The target is a winged helix family transcriptional regulator from Chloroflexota, possibly one domain of it: MSSTLQRRGLDGAICRGKPVHMRPTEYRLLTYMALNRDRVLSHQELLDKVWGNDGGSLDSLKWHVSALRDKLEIDPKKPDIIVTFPRVGYRYIRS

The starting binder is a nanobody, numbered sequentially along its chain: QVKLEESGGGLVQAGRSLRLSCAASEHLSDGYVLGWFRQAPGKERESVAVIIVVIDSTSYADSVKGRFTISRDNAKKTLYLQMNSLKPEDTAVYYCAAVNPLRDSKWSWGQGTQVTVSS

Predicted structure:
Amino acid sequence: MSSTLQRRGLDGAICRGKPVHMRPTEYRLLTYMALNRDRVLSHQELLDKVWGNDGGSLDSLKWHVSALRDKLEIDPKKPDIIVTFPRVGYRYIRS
Amino acid sequence: QVKLEESGGGLVQAGRSLRLSCAASEHLSDGYVLGWFRQAPGKERESVAVIIVVIDSTSYADSVKGRFTISRDNAKKTLYLQMNSLKPEDTAVYYCAAVNPLRDSKWSWGQGTQVTVSS
Repeated sequence: MSSTLQRRGLDGAICRGKPVHMRPTEYRLLTYMALNRDRVLSHQELLDKVWGNDGGSLDSLKWHVSALRDKLEIDPKKPDIIVTFPRVGYRYIRS
Repeated sequence: QVKLEESGGGLVQAGRSLRLSCAASEHLSDGYVLGWFRQAPGKERESVAVIIVVIDSTSYADSVKGRFTISRDNAKKTLYLQMNSLKPEDTAVYYCAAVNPLRDSKWSWGQGTQVTVSS
């Protein structure tokens, strides 16, 4: 049962009738940011909590934020759900 | 691991409605992704409806949009699937599923409940 879904992690987006892949780390990042929506989350905290000892980098974080914006924002170039705080981190705005 | 138990399946005429329930062993808190999946004979298991609880996001397979509604009652630790306008092609074993991405590496599944839609 779980072996097929286990290979691709937590991809629930198939339910929309079109395959939309969300990587396990993207799910972890989204879940963490949304659970902590009441504050700005520093780059360091996001790397520690989402990647832990798995070798995350600032570039990996930026890439994952970009990927989430592509899936969640009406206009990823003018994001209003996942907002950048320059040199600090990000905040998830929707309640 | 959360434990899940489906109920509400059965034999039903095409065009009619059925409501599935899934009892969970713990509250289905904001950290969960929840879903209903189904498997027809000879086919791969497919996702039907998914909730990403923390962002209140609900998604449906195209084949069920407008007919099926996923919902939850956190106080009762229960996930629901309301299935309206049932068709013979909806015949399958339906599975409840849950996972907390910050805690778990794979989905937890119920045992499944058979839904058979007769013409």

All structures and binding effects described here are computed predictions rather than measurements.

## Trial 1: G31L and P101L

The starting design, serving as the template, is changed by G31L and P101L. What follows for predicted binding is severe impairment. In the template, G31 of CDR1 grazes target T31, while P101 of CDR3 rests against target L10, Y27 and R28 and hydrogen-bonds to R28 through its backbone. The variant cannot be placed reliably, perhaps because the loops need glycine's smallness or proline's rigidity.

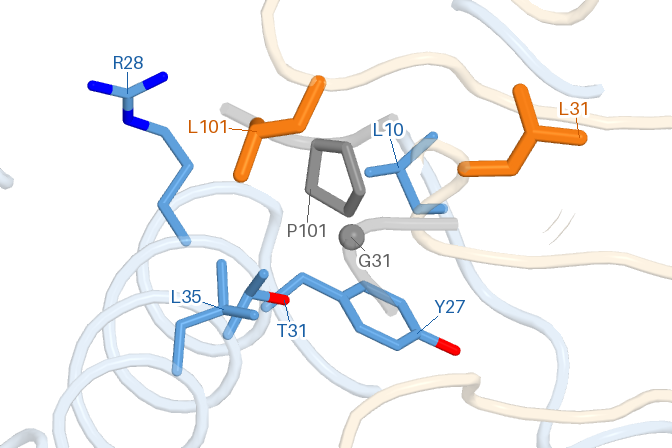
G31L and P101L overlaid on the template's pose near target Y27, R28 and T31, with old side chains gray, new ones orange and target residues blue. Each close-up shows one of several predicted models, with close polar atoms joined by dashes; the description keeps to bonds found in a majority of the models.

## Trial 2: V54G and P101L

For the V54G/P101L variant, the predicted strength of binding shrinks sharply. V54 of CDR2 lies against helical target residues A34 and L35, with a backbone hydrogen bond to target R37. Glycine removes that nonpolar side chain, and no dependable pose emerges, although P101L could be responsible by itself.

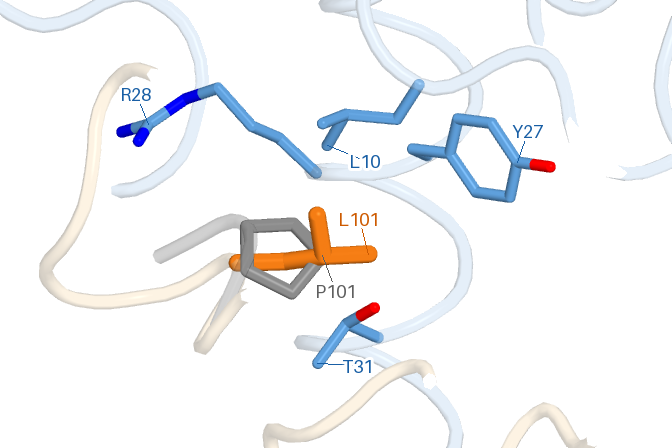
P101L overlaid on the template's pose beside target L10, Y27 and R28.

## Trial 3: S59R and L102V

Under S59R and L102V, modelled affinity moves far downward, and the binder's placement becomes uncertain. S59 of CDR2 only brushes target C15, whereas L102 of CDR3 nestles against target R28, T31 and Y32. Valine may be too short there, or arginine too bulky at 59.

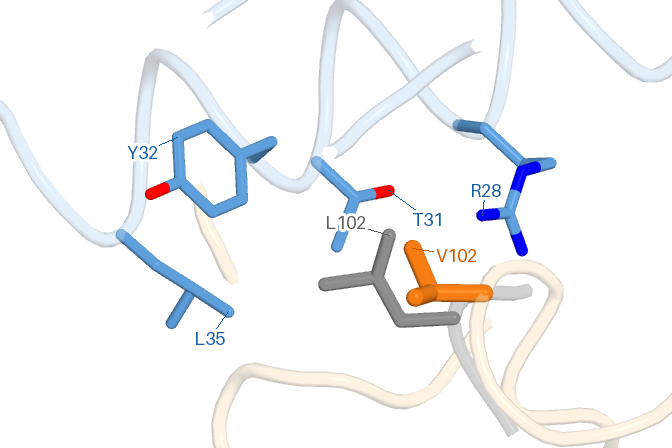
L102V overlaid on the template's pose beside target R28, T31 and Y32.

## Trial 4: I52D and P101I

The binder is changed by I52D and P101I. Severe impairment of binding is predicted, with no settled pose. I52 of CDR2 and P101 both lean on target Y27. Aspartate probably suits that aromatic ring poorly, and isoleucine lacks proline's backbone constraint.

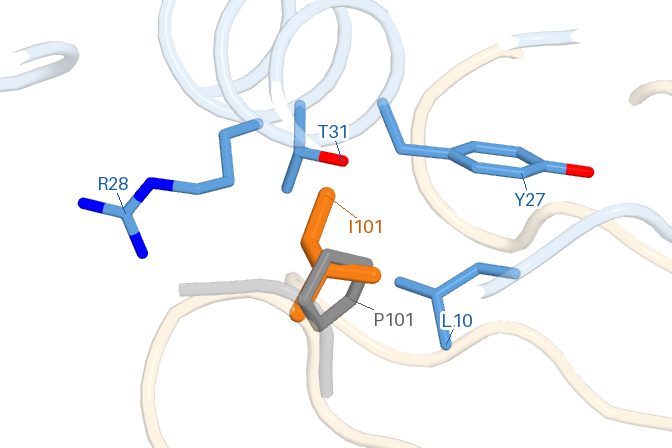
P101I overlaid on the template's pose near target Y27 and R28.

## Trial 5: P101M and L102Y

For the P101M/L102Y variant, computed binding strength shrinks greatly. The original pair covers the target helix at Y27, R28, T31 and Y32. The larger replacements find no reliable arrangement, suggesting that greasy bulk cannot stand in for shape.

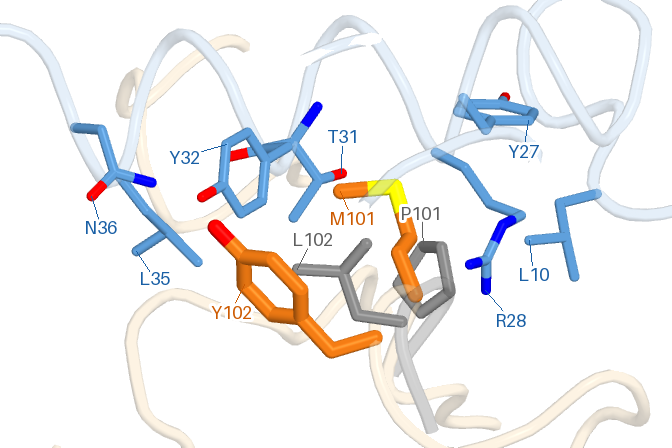
P101M and L102Y overlaid on the template's pose along target Y27, R28, T31 and Y32.

## Trial 6: P101T and L102V

Under P101T and L102V, predicted affinity moves steeply downward. Compact side chains leave the pose over the same helix equally unresolved. Both branch next to the backbone, which may distort the CDR3 segment that meets target R28.

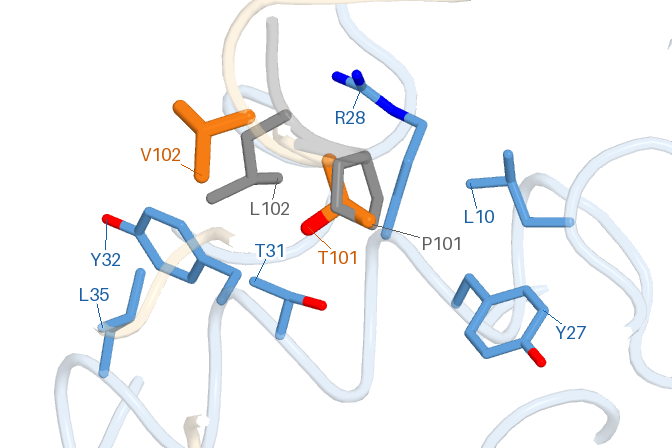
P101T and L102V overlaid on the template's pose near target R28 and Y32.

## Trial 7: D30T and V54D

The binder is changed by D30T and V54D. What follows in the model is badly impaired binding and an uncertain pose. D30 of CDR1 merely skims target L35, so the likelier cause is placing a charge where V54 covers the nonpolar target pair A34 and L35.

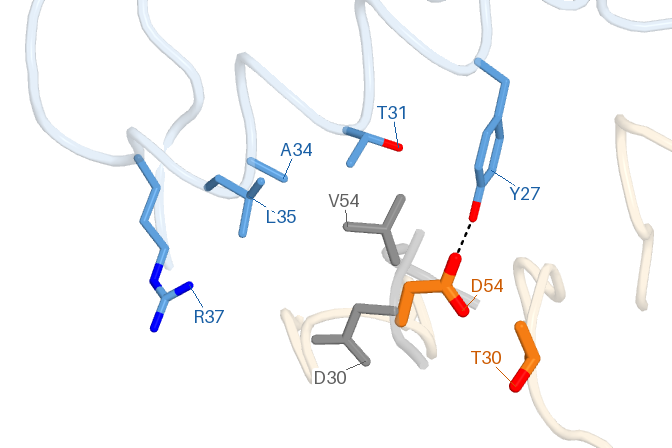
D30T and V54D with target A34, L35 and R37.

## Trial 8: I52N and S59N

For the I52N/S59N variant, expected binding strength shrinks markedly, and no trustworthy complex forms. Asparagine is neutral, so if position 52 is responsible here and in trial 4, losing hydrophobic contact with target Y27 explains both better than charge does. S59N may also contribute.

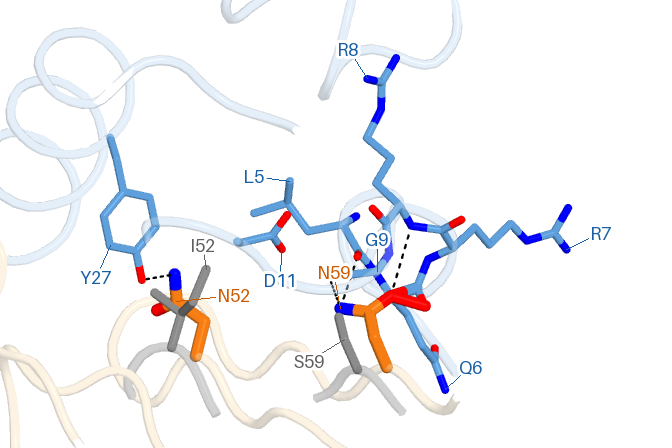
I52N and S59N with target Y27 and residues L5 to G9.

## Trial 9: S59T and L102Y

Under S59T and L102Y, computed affinity moves far downward, without a credible pose. Threonine is a mild change at a marginal contact, so suspicion falls on tyrosine, which may fit less well than leucine among target R28, T31 and Y32.

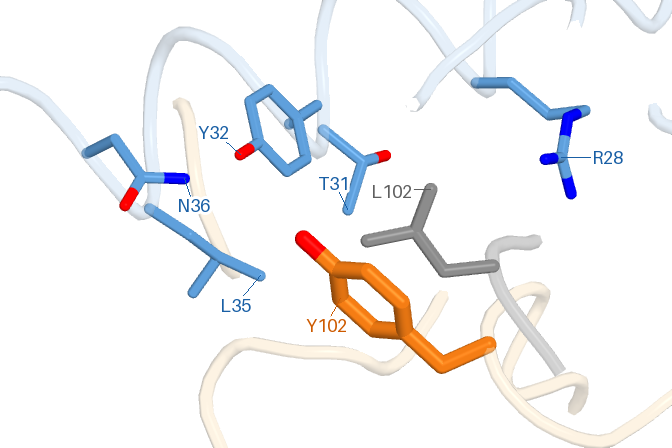
L102Y overlaid on the template's pose beside target R28, T31 and Y32.

## Trial 10: D30E and S57M

The binder is changed by D30E and S57M. What follows for predicted binding is enhancement. The longer E30 settles against target L35 and forms a salt bridge with target R37. In CDR2, M57 reaches target L72, whereas serine has no lasting contact. The pose shifts, and binder V54 loses its hydrogen bond to R37. Added reach plausibly helps at either position, and both mutations enter the template.

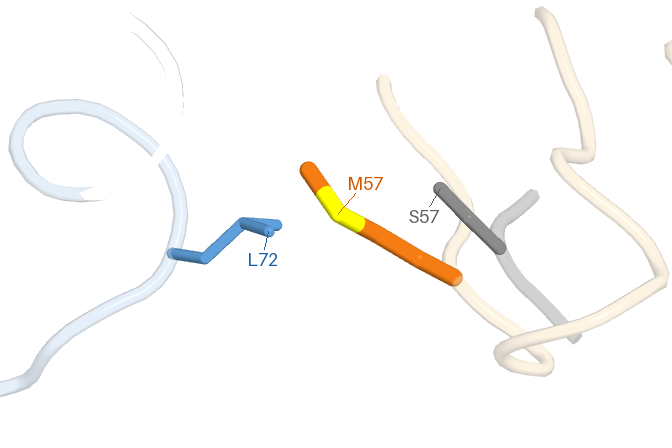
S57M beside target L72.

## Trial 11: V54I and S105T

For the V54I/S105T variant, modelled binding strength shrinks sharply. I54 keeps the contacts with target A34 and L35 and restores the backbone hydrogen bond to target R37. In CDR3, T105 loses serine's faint contact with target L10, and the pose moves. These changes do not explain so large a loss.

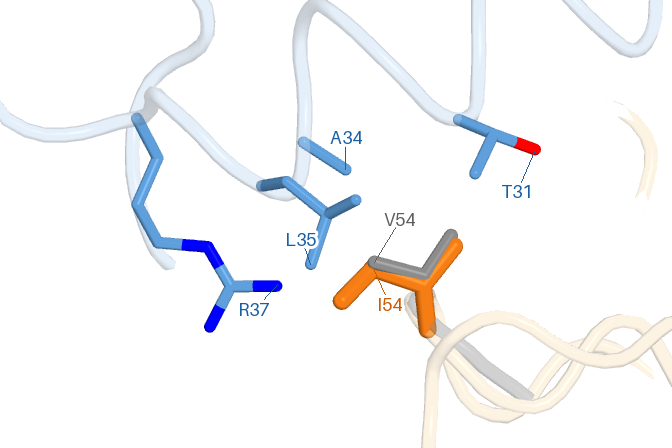
V54I near target A34, L35 and R37, with the template overlaid on the new pose.

## Trial 12: I55V and D104M

Under I55V and D104M, predicted affinity moves downward. In CDR2, V55 meets target L30 and Y92 as isoleucine does, though in a shifted pose. Position 104 of CDR3 has no stable partner before or after. The smaller valine may fill its hydrophobic site less completely, but the contacts leave this open.

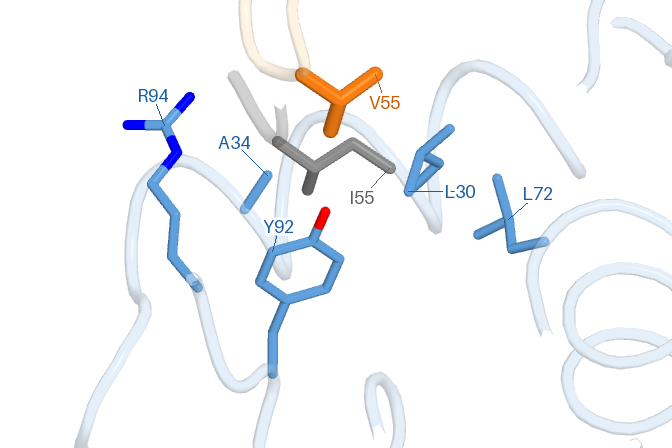
I55V beside target L30 and Y92.

## Trial 13: P101L and D104Q

The binder is changed by P101L and D104Q. Predicted binding suffers severe impairment, and the pose becomes unreliable. D104 holds no steady contact, which points toward the loss of proline against target Y27 and R28. P101L has now fared badly alongside three different mutations.

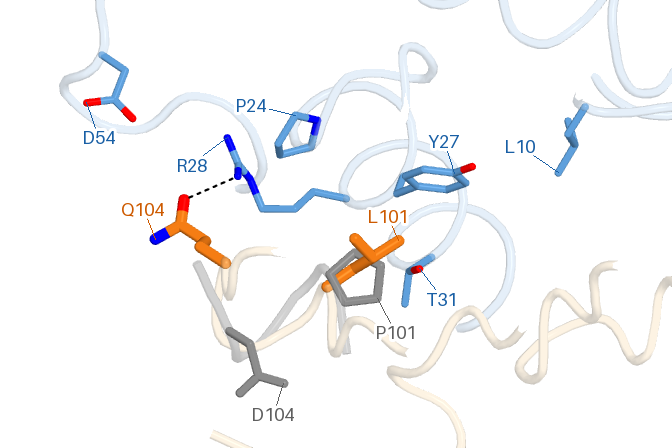
P101L and D104Q with target P24, Y27 and R28.

## Trial 14: G31T and L102Y

For the G31T/L102Y variant, computed binding strength shrinks greatly. Binder T31 presses on target T31, which glycine only grazes, and Y102 retains leucine's partners, target R28, T31 and Y32. The pose shifts, so the extra bulk may displace the binder even while contacts survive.

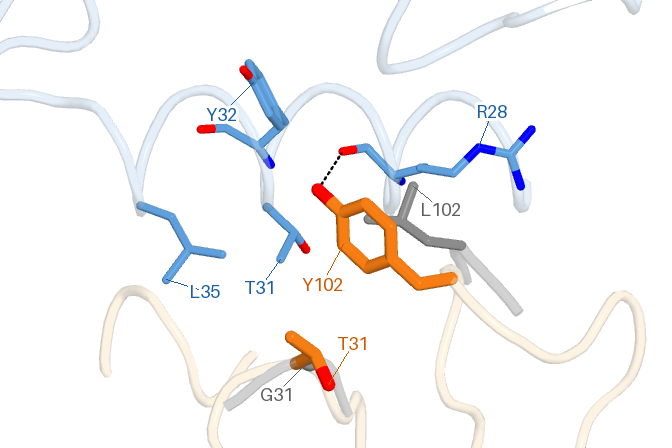
G31T and L102Y near target R28, T31 and Y32, with the template overlaid on the new pose.

## Trial 15: P101S and L102D

Under P101S and L102D, expected affinity moves steeply downward, and no clear pose remains. Aspartate could in principle pair with target R28, but these polar residues surrender the nonpolar surface that covers target Y27 and Y32, probably the greater cost.

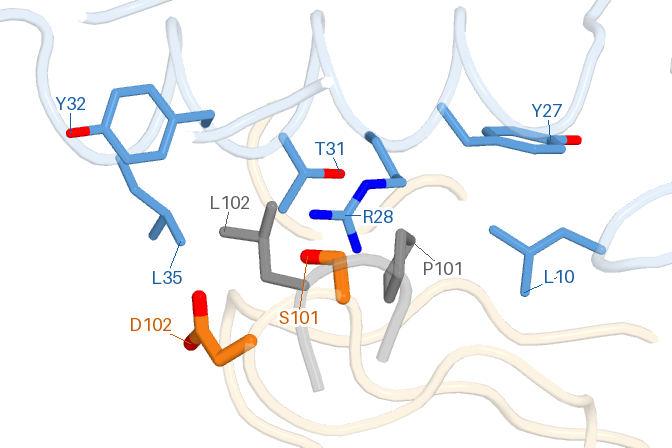
P101S and L102D overlaid on the template's pose near target Y27, R28 and Y32.

## Trial 16: M57R and W107Y

The binder is changed by M57R and W107Y. What follows for modelled binding is severe impairment. R57 only skims target K71 and L72, giving up methionine's hold on L72 and bringing like charges close. In CDR3, Y107 loses tryptophan's contact with target I14. The pose shifts, and either loss of hydrophobic contact could matter.

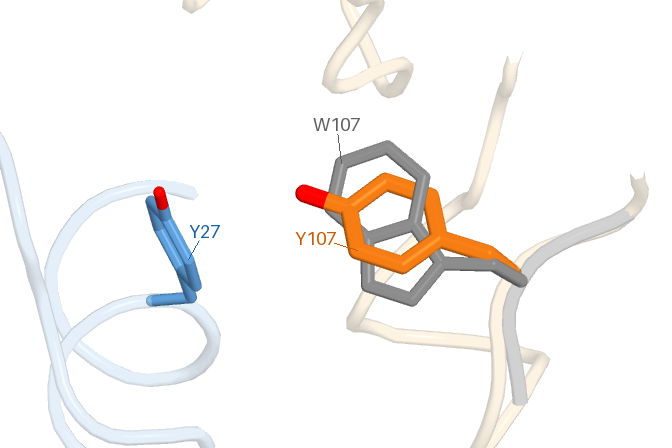
W107Y near target Y27, with the template overlaid on the new pose.

## Trial 17: V50W and M57V

For the V50W/M57V variant, predicted binding strength shrinks. V50 of CDR2 scarcely reaches target Y27, whereas W50 lies against target L10, A13 and V20. As the binder repositions, residue 57 trades target L72 for L10. The new contacts apparently fail to repay that rearrangement.

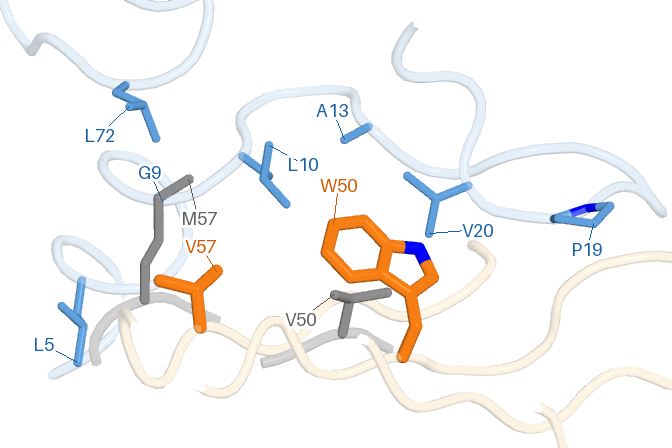
V50W and M57V among target L10, A13, V20 and L72.

## Trial 18: G31A and D104S

Under G31A and D104S, computed affinity moves upward. A31, like glycine, only brushes target T31 and L35, and S104 stays without a steady partner. The contacts change elsewhere as the pose adjusts: binder S105 meets target P24, and binder L102 exchanges packing against target R28 for a backbone hydrogen bond to it. The benefit therefore seems indirect, perhaps through loop shape, and both mutations join the template.

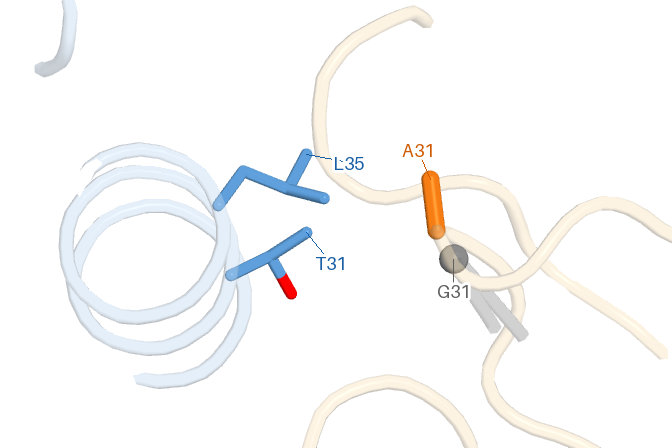
G31A beside target T31 and L35.

## Trial 19: L102F and S105G

The binder is changed by L102F and S105G. Severe impairment of binding is predicted. F102 lies against target R28, T31 and Y32 but lacks the backbone hydrogen bond to R28, and G105 lets go of target P24. In the shifted pose, binder I52 also leaves target Y27. A larger ring or a looser CDR3 may thus disturb CDR2 as well.

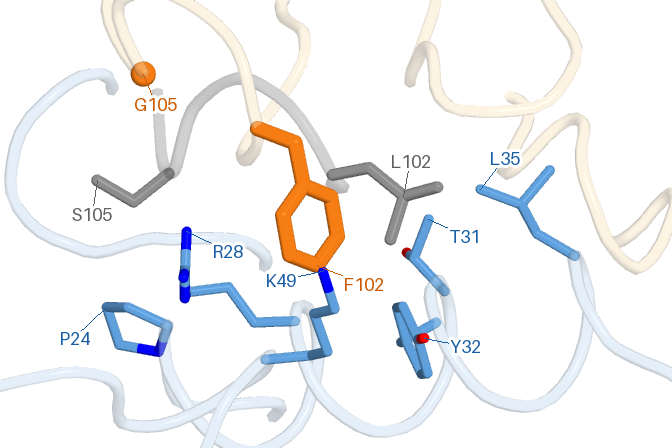
L102F and S105G with target P24, R28, T31 and Y32.

## What the predictions favor

The best design, from trial 18, carries D30E, G31A, S57M and D104S. Its predicted binding is far better than that of the start, with moderate confidence in the interface: QVKLEESGGGLVQAGRSLRLSCAASEHLSEAYVLGWFRQAPGKERESVAVIIVVIDMTSYADSVKGRFTISRDNAKKTLYLQMNSLKPEDTAVYYCAAVNPLRSSKWSWGQGTQVTVSS

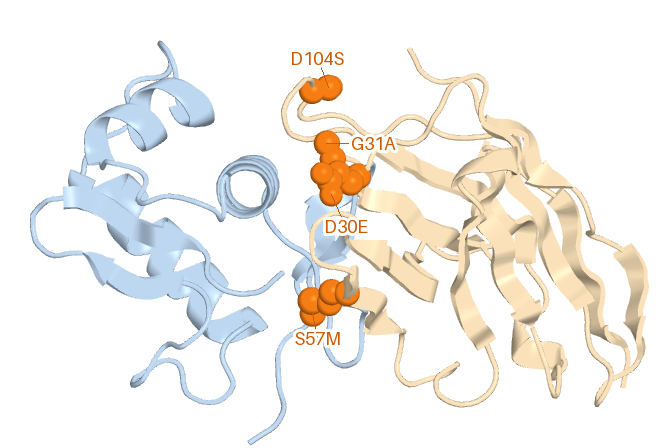
The whole final complex, with the target pale blue, the binder pale orange and side chains differing from the start as orange spheres.

The predictions favor close nonpolar cover of the target's helical face from Y27 to L35. Binder V33, I52, P101 and W107 gather around target Y27. Binder L102 covers target T31 and Y32, and both P101 and L102 hydrogen-bond through their backbones to target R28. In CDR2, V54 meets target A34 and L35, I55 meets target L30 and Y92, and the long, uncharged M57 reaches target V20 and L72.

Around this core, the models favor a small residue at binder position 31, serine at 105 against target P24, and serine at 59, which hydrogen-bonds to the backbone of target V20. Binder E30 rests on target L35, although its salt bridge is absent from the final model. Framework residues S47, A61 and D62 engage the target loop at G17 and P19.

Mutations always come in pairs, so individual effects remain inferences. Even so, the predictions argue against replacing P101, resizing L102, putting polar residues at 52 or 54, or shortening or charging M57. An added contact is no assurance of better predicted binding when the whole binder moves.